Side-chain replacements in a minibinder against a bacterial glutamine amidotransferase domain

The target was a bacterial glutamine amidotransferase domain-containing protein.

Target sequence: MILMIDNYDSFTWNLVQYFMQLKCEIKVKRNDEISIPEITKMNPSHIVISPGPGRPENAGISVKVIEEFKGKIPILGVCLGHQAIGYVFGGKIIQAKRIMHGKLSTIKHTDTGIFKGIENNFKATRYHSLVIEKSSFPNEDLIITAESEDGDIMGVQHKQLKIFGVQFHPESILSENGLKLLNNFLKI

Starting minibinder: QRLYTREEAKRIFAKLLAIYQARGEFSSDEMNALIDLIMRTPILDEFNRQNLGVGLRERMEKAAALLAQ

Predicted complex (target, then binder):
């Protein structure tokens, strides 16, 4: 059973739908509707941190969930959730030079982790004004697994733990390979 | 888990539709109830699998039509 921490995102249903397509049992809890003990008792097989508005450090329980379950339960962060992963490991979350409002970017990736077996240079939708700062990237814990053509970080992975983040929206119908990427996460 | 009959699905869906029409959104419990309904109702599950990327409002409308058949 997948637990999705919903950061009050307009696209939460689409992300849920992609996991339902993959025949997953999924439960949604808002970032202010569940506690760490309740998640422990639920014992999910995977945790997904949704997109959402604002800064990751203000996204309810999202940062604490990553801190408490890193190394215990596989974690995927999408957009805001990806930024929350960067933040937890000491990265800075800064305003992007360009605000992305439903625009496609070409994603270059390492063909590792959740990107394994996905064609390189695929198109994906971006909806964000914030990015993980490259100069403060927490290289001791995380590696960059994807970048856009404009040089923004588009994917991260923990060096040892099953923790993955993507800045783009795999749940957008305009994003290529969204289901394959999510399926790769479920199989880890 | 046991699949819902069409009549069970219609009753559960009518409650969710009324909530959605009144508020334009779901709580997490209501969204989880919708997920459960879809996964346990074959005609809804099949439709949902074939129609990725359609927003929640349109999905509620199409689900109403499918259950009325």
């Amino acid at each position: 059973m997948i637990l999705m921490i919903d950061n009050y995102d307009s696209f939460t249903w689409n992300l849920v739908q992609y996991f339902m397509q993959l025949k997953c049992e999924i439960k949604v809890k808002r970032n202010d509707e569940i506690s760490i003990p309740e998640i422990t008792k639920m014992n999910p097989s995977h945790i997904v941190i949704s997109p959402g508005p604002g800064r990751p450090e203000n996204a309810g329980i999202s940062v604490k969930v990553i801190e408490e379950f890193k190394g215990k339960i596989p974690i995927l962060g999408v957009c805001l959730g990806h930024q929350a992963i960067g933040y937890v490991f000491g990265g800075k979350i800064i305003q992007a030079k360009r605000i992305m409002h439903g625009k496609l970017s070409t994603i270059k990736h390492t063909d590792t982790g959740i990107f394994k077996g996905i064609e390189n240079n695929f198109k994906a939708t971006r909806y964000h004004s914030l990015v993980i700062e490259k100069s403060s990237f927490p290289n001791e814990d995380l590696i960059i697994t994807a970048e856009s053509e404009d040089g923004d970080i588009m994917g991260v992975q923990h060096k040892q733990l099953k923790i993955f983040g993507v800045q783009f929206h795999p749940e957008s119908i305009l994003s290529e390979n969204g289901l394959k990427l999510l399926n790769n996460f479920l199989k880890i | 888990q046991r699949l819902y009959t069409r009549e069970e699905a219609k009753r559960i869906f009518a409650k969710l539709l009324a909530i959605y029409q009144a508020r334009g959104e779901f709580s997490s419990d209501e969204m989880n109830a919708l997920i459960d309904l879809i996964m346990r109702t074959p005609i809804l599950d099949e439709f949902n699998r074939q129609n990725l990327g359609v927003g929640l409002r349109e999905r509620m409308e199409k689900a109403a039509a499918l259950l009325a058949q």

All structures and outcomes here were predicted by computation, and none was measured in an experiment.

Trial 1 was S to M at position 28, in the binder's helix 2, where the serine hydrogen-bonded to target E33. Relative to the starting design, this was predicted to be detrimental to binding. The methionine lay against target V28 and R30, but the bond to E33 was gone, as were binder F26's backbone bond to target R30 and binder N32's packing against target V28. A small polar group probably suited this spot better.

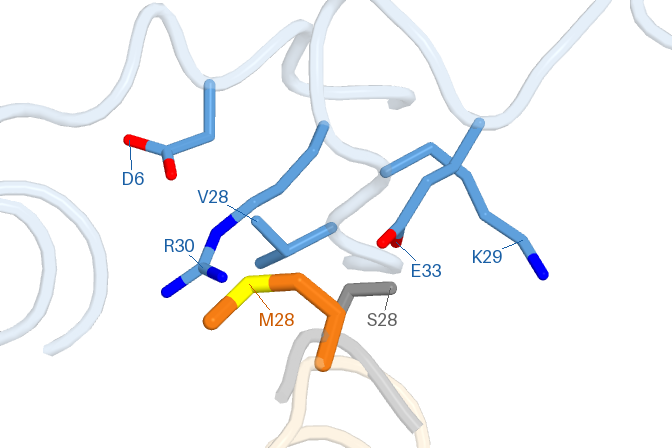
S to M at position 28, with the old side chain gray, the new one orange and target D6, V28, K29, R30 and E33 blue. Dashes in these pictures mark polar contacts in a single prediction; only those that persist from model to model count as bonds in the text.

Trial 2 combined R to Q at position 49 with N to Y at position 51, both in helix 3. Binder R49 touched target Q21, made a backbone hydrogen bond to it and sat near the like-charged target K23, while N51 had no lasting contact. With these replacements, predicted affinity held. Q49 still touched target Q21 and Y51's backbone bonded to target Q17, but binder D29 lost its salt bridge to target K29, and binder L52 left Q17. Gains and losses may have cancelled, and neither replacement was kept.

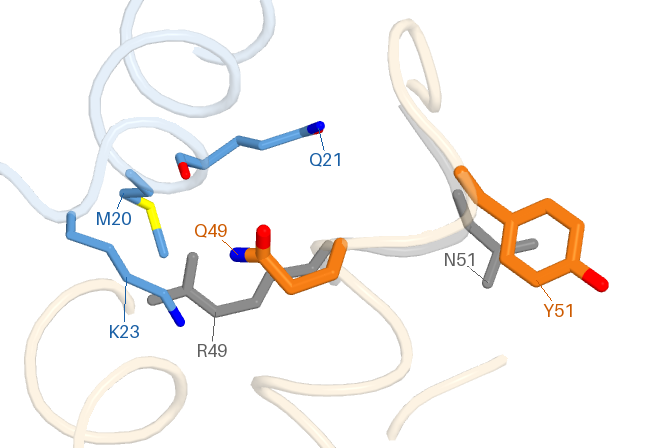
R to Q at position 49 and N to Y at position 51, with target M20, Q21 and K23.

Trial 3 was N to H at position 32, in helix 2. The asparagine rested on target K27 and V28 and hydrogen-bonded to the backbone of V28. The prediction was a far worse binder. The variant could not be placed reliably on the target, so its contacts were unknown. Plausibly the larger ring could not reproduce the amide's fit against the target strand.

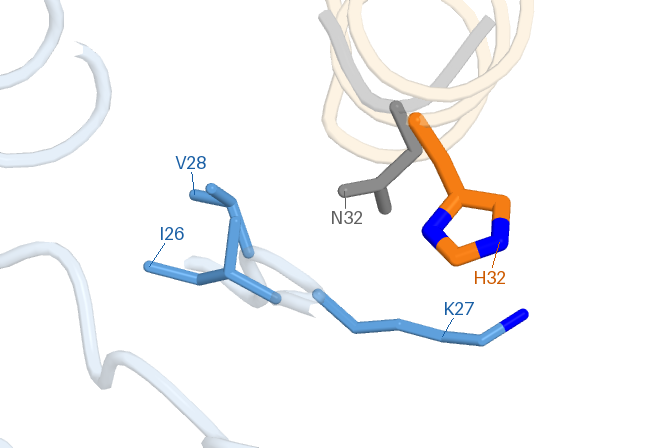
N to H at position 32, with the variant laid onto the earlier pose beside target I26, K27 and V28.

Trial 4 paired S to D at position 28 with N to L at position 48. Binder S28 bonded to target E33, and N48, in helix 3, only grazed target Q17, M20 and Q21. The pair was computed to be strongly detrimental to binding. D28 touched target K29 and bonded to the backbone of target R30, but brought its negative charge close to E33. L48's backbone bonded to target Q17, while binder D29 lost its salt bridge and binder L52 left target L179. Charge repulsion was a reasonable suspect, although neither replacement was tested alone.

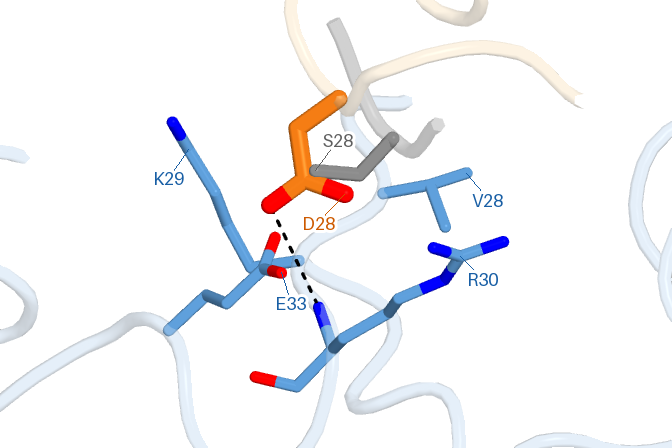
S to D at position 28, with target V28, K29, R30 and E33.

Trial 5 made L to Y at position 52 and R to G at position 59. Binder L52, in a loop, touched target Q17, Y18, Q21 and L179, and R59, in helix 4, leaned on target W13. Modelled affinity stayed about level. Y52 retained only Y18 and Q21, and G59 had no stable contact, which suggested that the lost packing had contributed little.

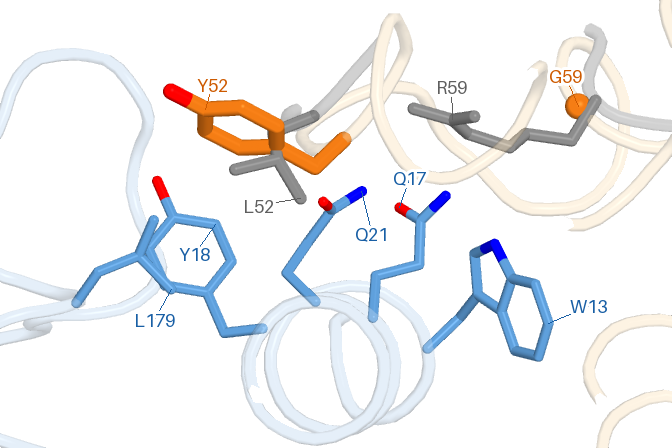
L to Y at position 52 and R to G at position 59, with target W13, Q17, Y18, Q21 and L179.

Trial 6 was L to M at position 52, changing only that leucine against target Q17, Y18, Q21 and L179. The result was no real change in predicted binding. Like tyrosine, methionine kept just Y18 and Q21, so the other contacts seemed dispensable in this setting. The starting design remained the current lead.

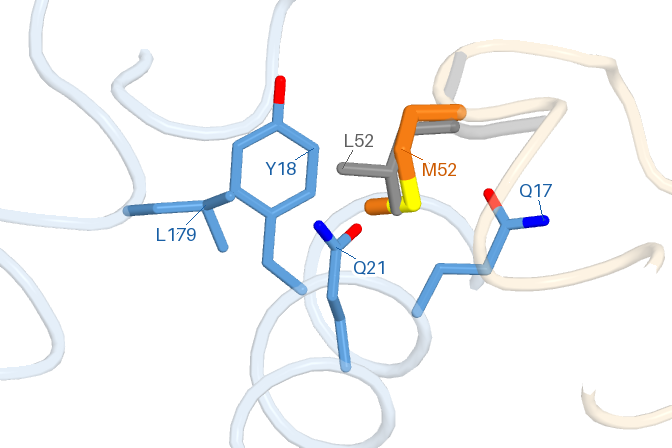
L to M at position 52, with target Q17, Y18, Q21 and L179.

Trial 7 was I to F at position 35, where helix 2 met target V16, M20 and I26. Relative to the current lead, this was expected to harm binding. The ring kept V16 and M20 and reached target W13 and V28, but left I26, and binder N32 no longer packed against V28. The extra bulk probably disturbed the seating of the helix.

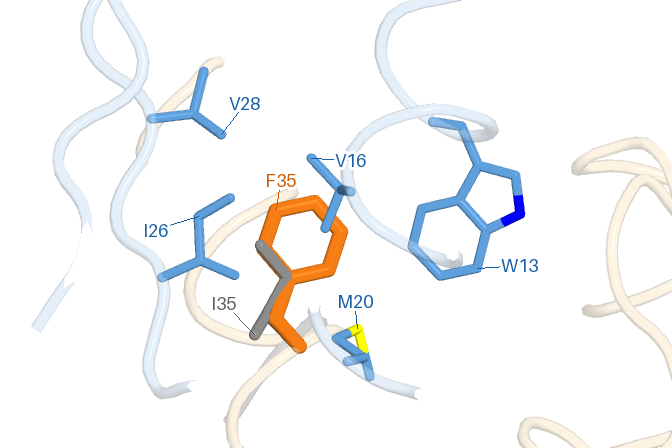
I to F at position 35, with target W13, V16, M20, I26 and V28.

Trial 8 was G to F at position 53, a loop residue whose backbone hydrogen-bonded to target Q17. As a result, computed affinity decreased. F53 reached target I173 but lost that bond. Binder N48 gained backbone bonds to target Q17 and Q21, while binder R49 and L52 stopped packing against target Q21 and L179, respectively. Glycine may have allowed a loop shape that phenylalanine could not easily adopt.

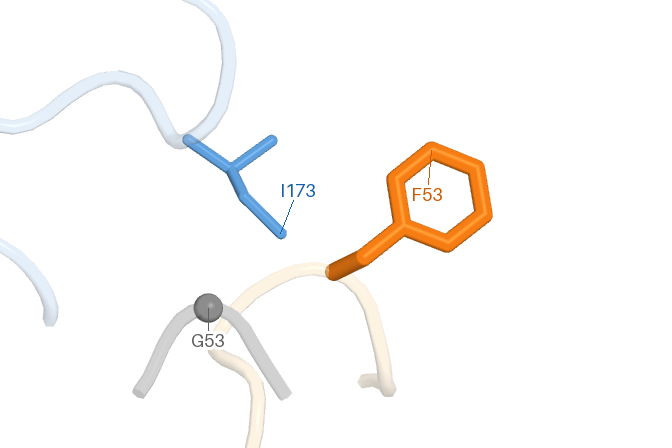
G to F at position 53, with the old binder laid onto the new pose beside target I173.

Trial 9 was D to Y at position 45, a helix 3 site with no persistent target contact. This gave a better predicted binder, which became the current lead. Y45 hydrogen-bonded to the backbone of target M20, and binder N48 gained a bond to the backbone of target Q17. Tyrosine's length and hydroxyl donor likely let it bridge a gap that aspartate could not.

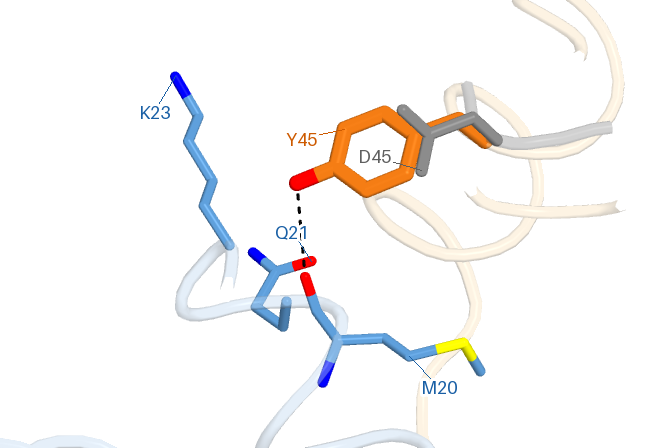
D to Y at position 45, with target M20, Q21 and K23.

Trial 10 introduced L to F at position 34 and A to S at position 63. Binder L34, in helix 2, touched target W13, whereas A63, in helix 4, had no regular partner on the target. The pair was predicted to benefit binding, and both joined Y45 in the current lead. F34 stayed on W13, S63 remained out of steady contact, and the backbones of binder L52 and V54 gained bonds to target Q17 and W13, respectively. Aromatic packing against the tryptophan was a plausible cause, but the two effects were not separated.

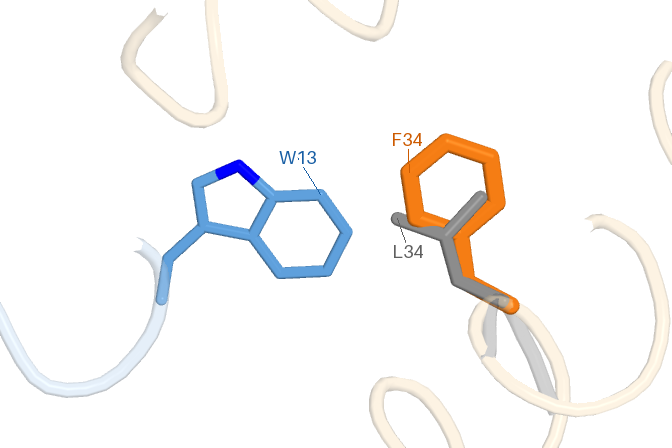
L to F at position 34, with target W13.

Trial 11 was R to F at position 59. In the current lead, this arginine lay on target W13 and hydrogen-bonded to target Q17. Predicted affinity increased, and F59 was carried forward. Its ring touched W13, binder Y45 settled onto target M20 and Q21, and binder N48 gained a further bond to Q17. Binder D29's salt bridge, I35's contact with target I26 and L52's backbone bond were lost. Since glycine had been tolerated here, arginine had probably made little use of a tryptophan surface better suited to an aromatic partner.

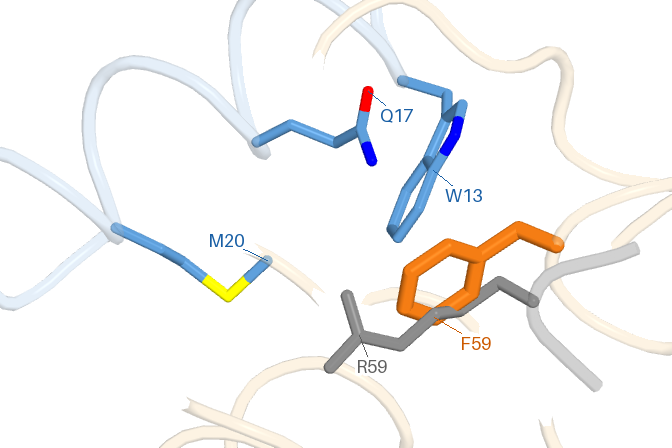
R to F at position 59, with target W13, Q17 and M20.

Trial 12 was I to H at position 38, a helix 2 residue touching target W13 and M20. The model indicated a worse binder. Histidine kept only M20, and binder Y45 lost its packing against target Q21. A polar ring was probably a poor match for this hydrophobic patch.

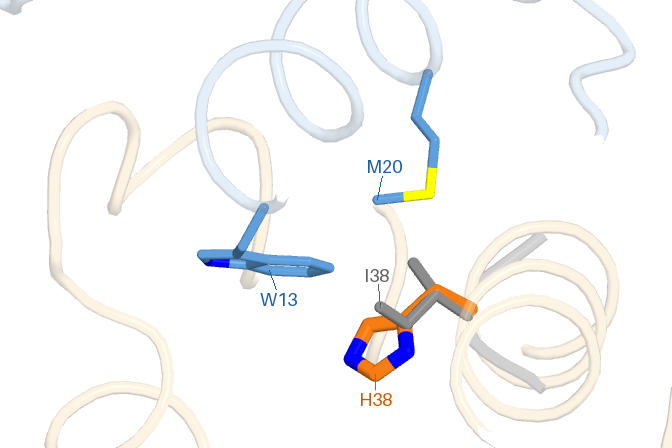
I to H at position 38, with target W13 and M20.

Trial 13 combined I to Q at position 38 with M to I at position 39. Binder I38 touched target W13 and M20, and its neighbour M39 touched target M20 and K23. Against the current lead, the pair was predicted to be severely detrimental. Q38 kept both partners, but I39 only brushed M20. Binder Y45 lost its hold on target Q21 and binder N48 its bond to the backbone of target Q17, although binder E25 gained a salt bridge to target R30. Putting an amide in a greasy patch and shortening residue 39 could both have contributed.

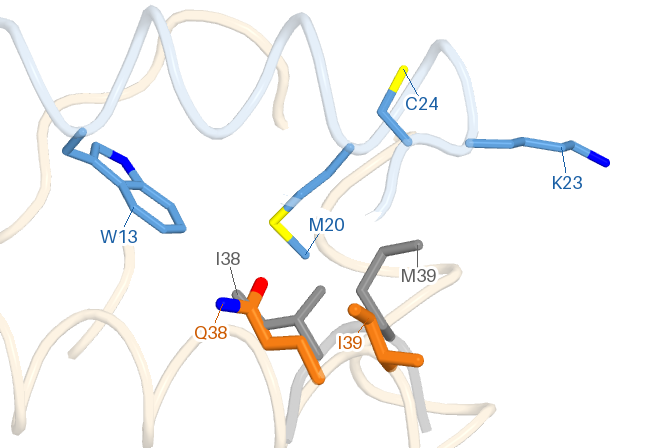
I to Q at position 38 and M to I at position 39, with target W13, M20, K23 and C24.

Trial 14 was R to K at position 49, where the arginine rested against target Q21. Expected affinity held, and the current lead kept R49. Lysine made the same contact, as glutamine had earlier, so the site apparently had no special need for arginine.

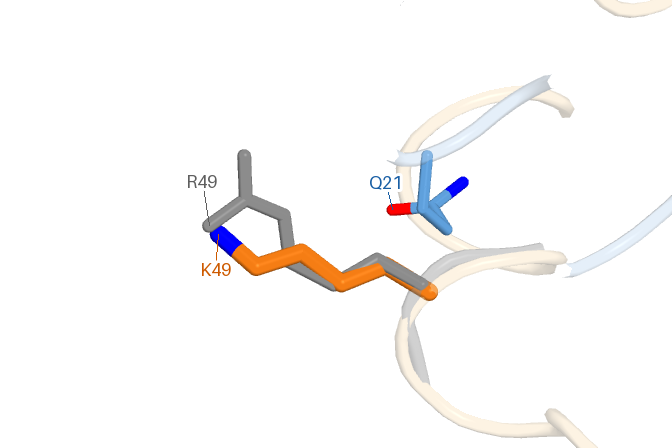
R to K at position 49, with target Q21.

Trial 15 was L to F at position 52, whose leucine now touched target Q17, Y18 and Q21. The outcome was a worse predicted binder. F52 kept those partners, while binder Y45 stopped packing against Q21 and binder I35 regained target I26. The contacts did not clearly explain the drop. Tyrosine had been tolerated here before Y45 arrived, so any crowding by a ring may have depended on the surrounding sequence.

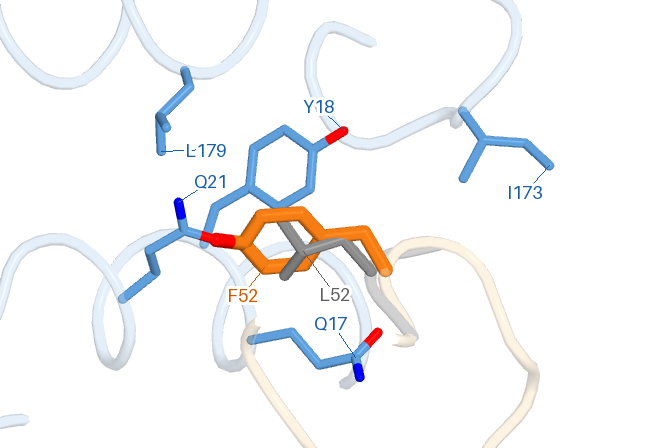
L to F at position 52, with target Q17, Y18, Q21, I173 and L179.

Trial 16 was D to R at position 29, in helix 2, where the aspartate by now only skimmed target K29. The charge reversal was modelled as neutral for binding and was not kept. Binder R29 found no stable partner, consistent with a position that mattered little in the current lead.

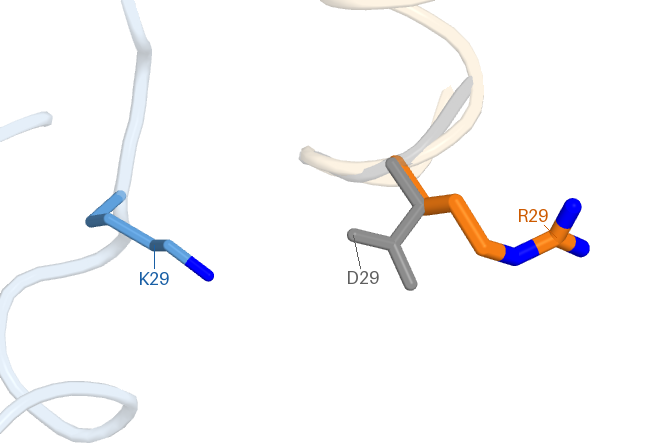
D to R at position 29, with target K29.

Trial 17 made F to R at position 26 and L to G at position 56. Binder F26, in a loop, bonded through its backbone to target R30, and L56, in helix 4, sat against target W13. As a result of the pair, predicted affinity fell. Both new residues made only glancing contact with those partners. Binder S28 lost its bond to the backbone of R30 and binder Y45 its packing against target Q21, while binder I35 regained target I26. Placing a positive charge near R30, uncovering W13 or loosening the helix with glycine could each have been responsible.

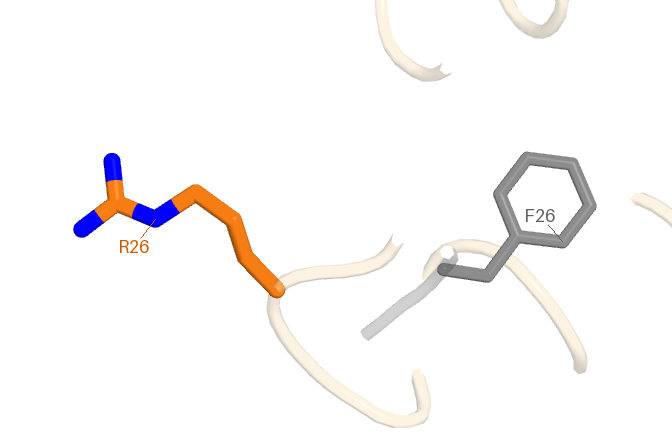
F to R at position 26, with the old binder laid onto the new pose and no target residue near enough to draw.

Trial 18 was L to I at position 56, again replacing the leucine on target W13. The prediction was essentially no change in binding, and L56 stayed. Isoleucine also touched W13, suggesting that either aliphatic shape could cover it.

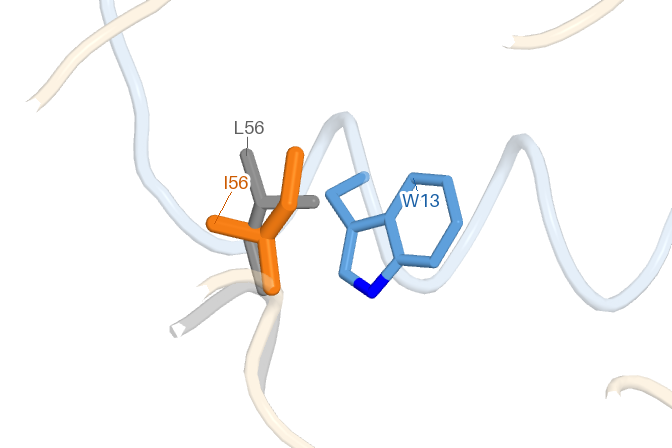
L to I at position 56, with target W13.

The best design overall came from trial 11 and carried the replacements F34, Y45, F59 and S63. It was predicted to bind far better than the start, with a confidently modelled interface.

Final sequence: QRLYTREEAKRIFAKLLAIYQARGEFSSDEMNAFIDLIMRTPILYEFNRQNLGVGLREFMEKSAALLAQ

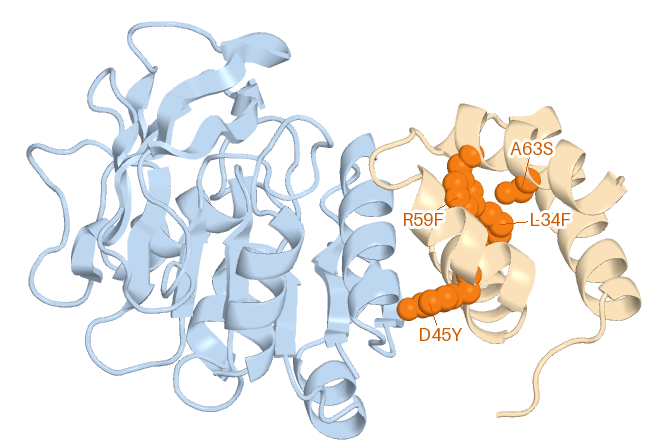
The whole final complex, with the target pale blue, the binder pale orange and side chains that differ from the start as orange spheres.

Taken together, the predictions favored a hydrophobic cluster around target W13, made of binder M31, the aromatic F34 and F59, and aliphatic residues at 38 and 56. Beside it, binder I35 covered target V16 and joined I38 and M39 on target M20. They also favored tyrosine at 45, which both packed against and hydrogen-bonded to target M20 and Q21. The polar anchors were compact: binder S28 at target R30 and E33, binder N32 at the backbone of target V28, and binder N48 with the backbone around G53 at target Q17.

Binder positions 29 and 49 tolerated the replacements tried, while 52 tolerated some, leaving leucine the safest choice there. The predictions argued against methionine at 28, histidine at 32, polar residues at 38 and phenylalanine at 35, 52 or 53. On the weaker evidence of paired replacements, they also discouraged an acid at 28, arginine at 26, isoleucine at 39, leucine at 48 and glycine at 56.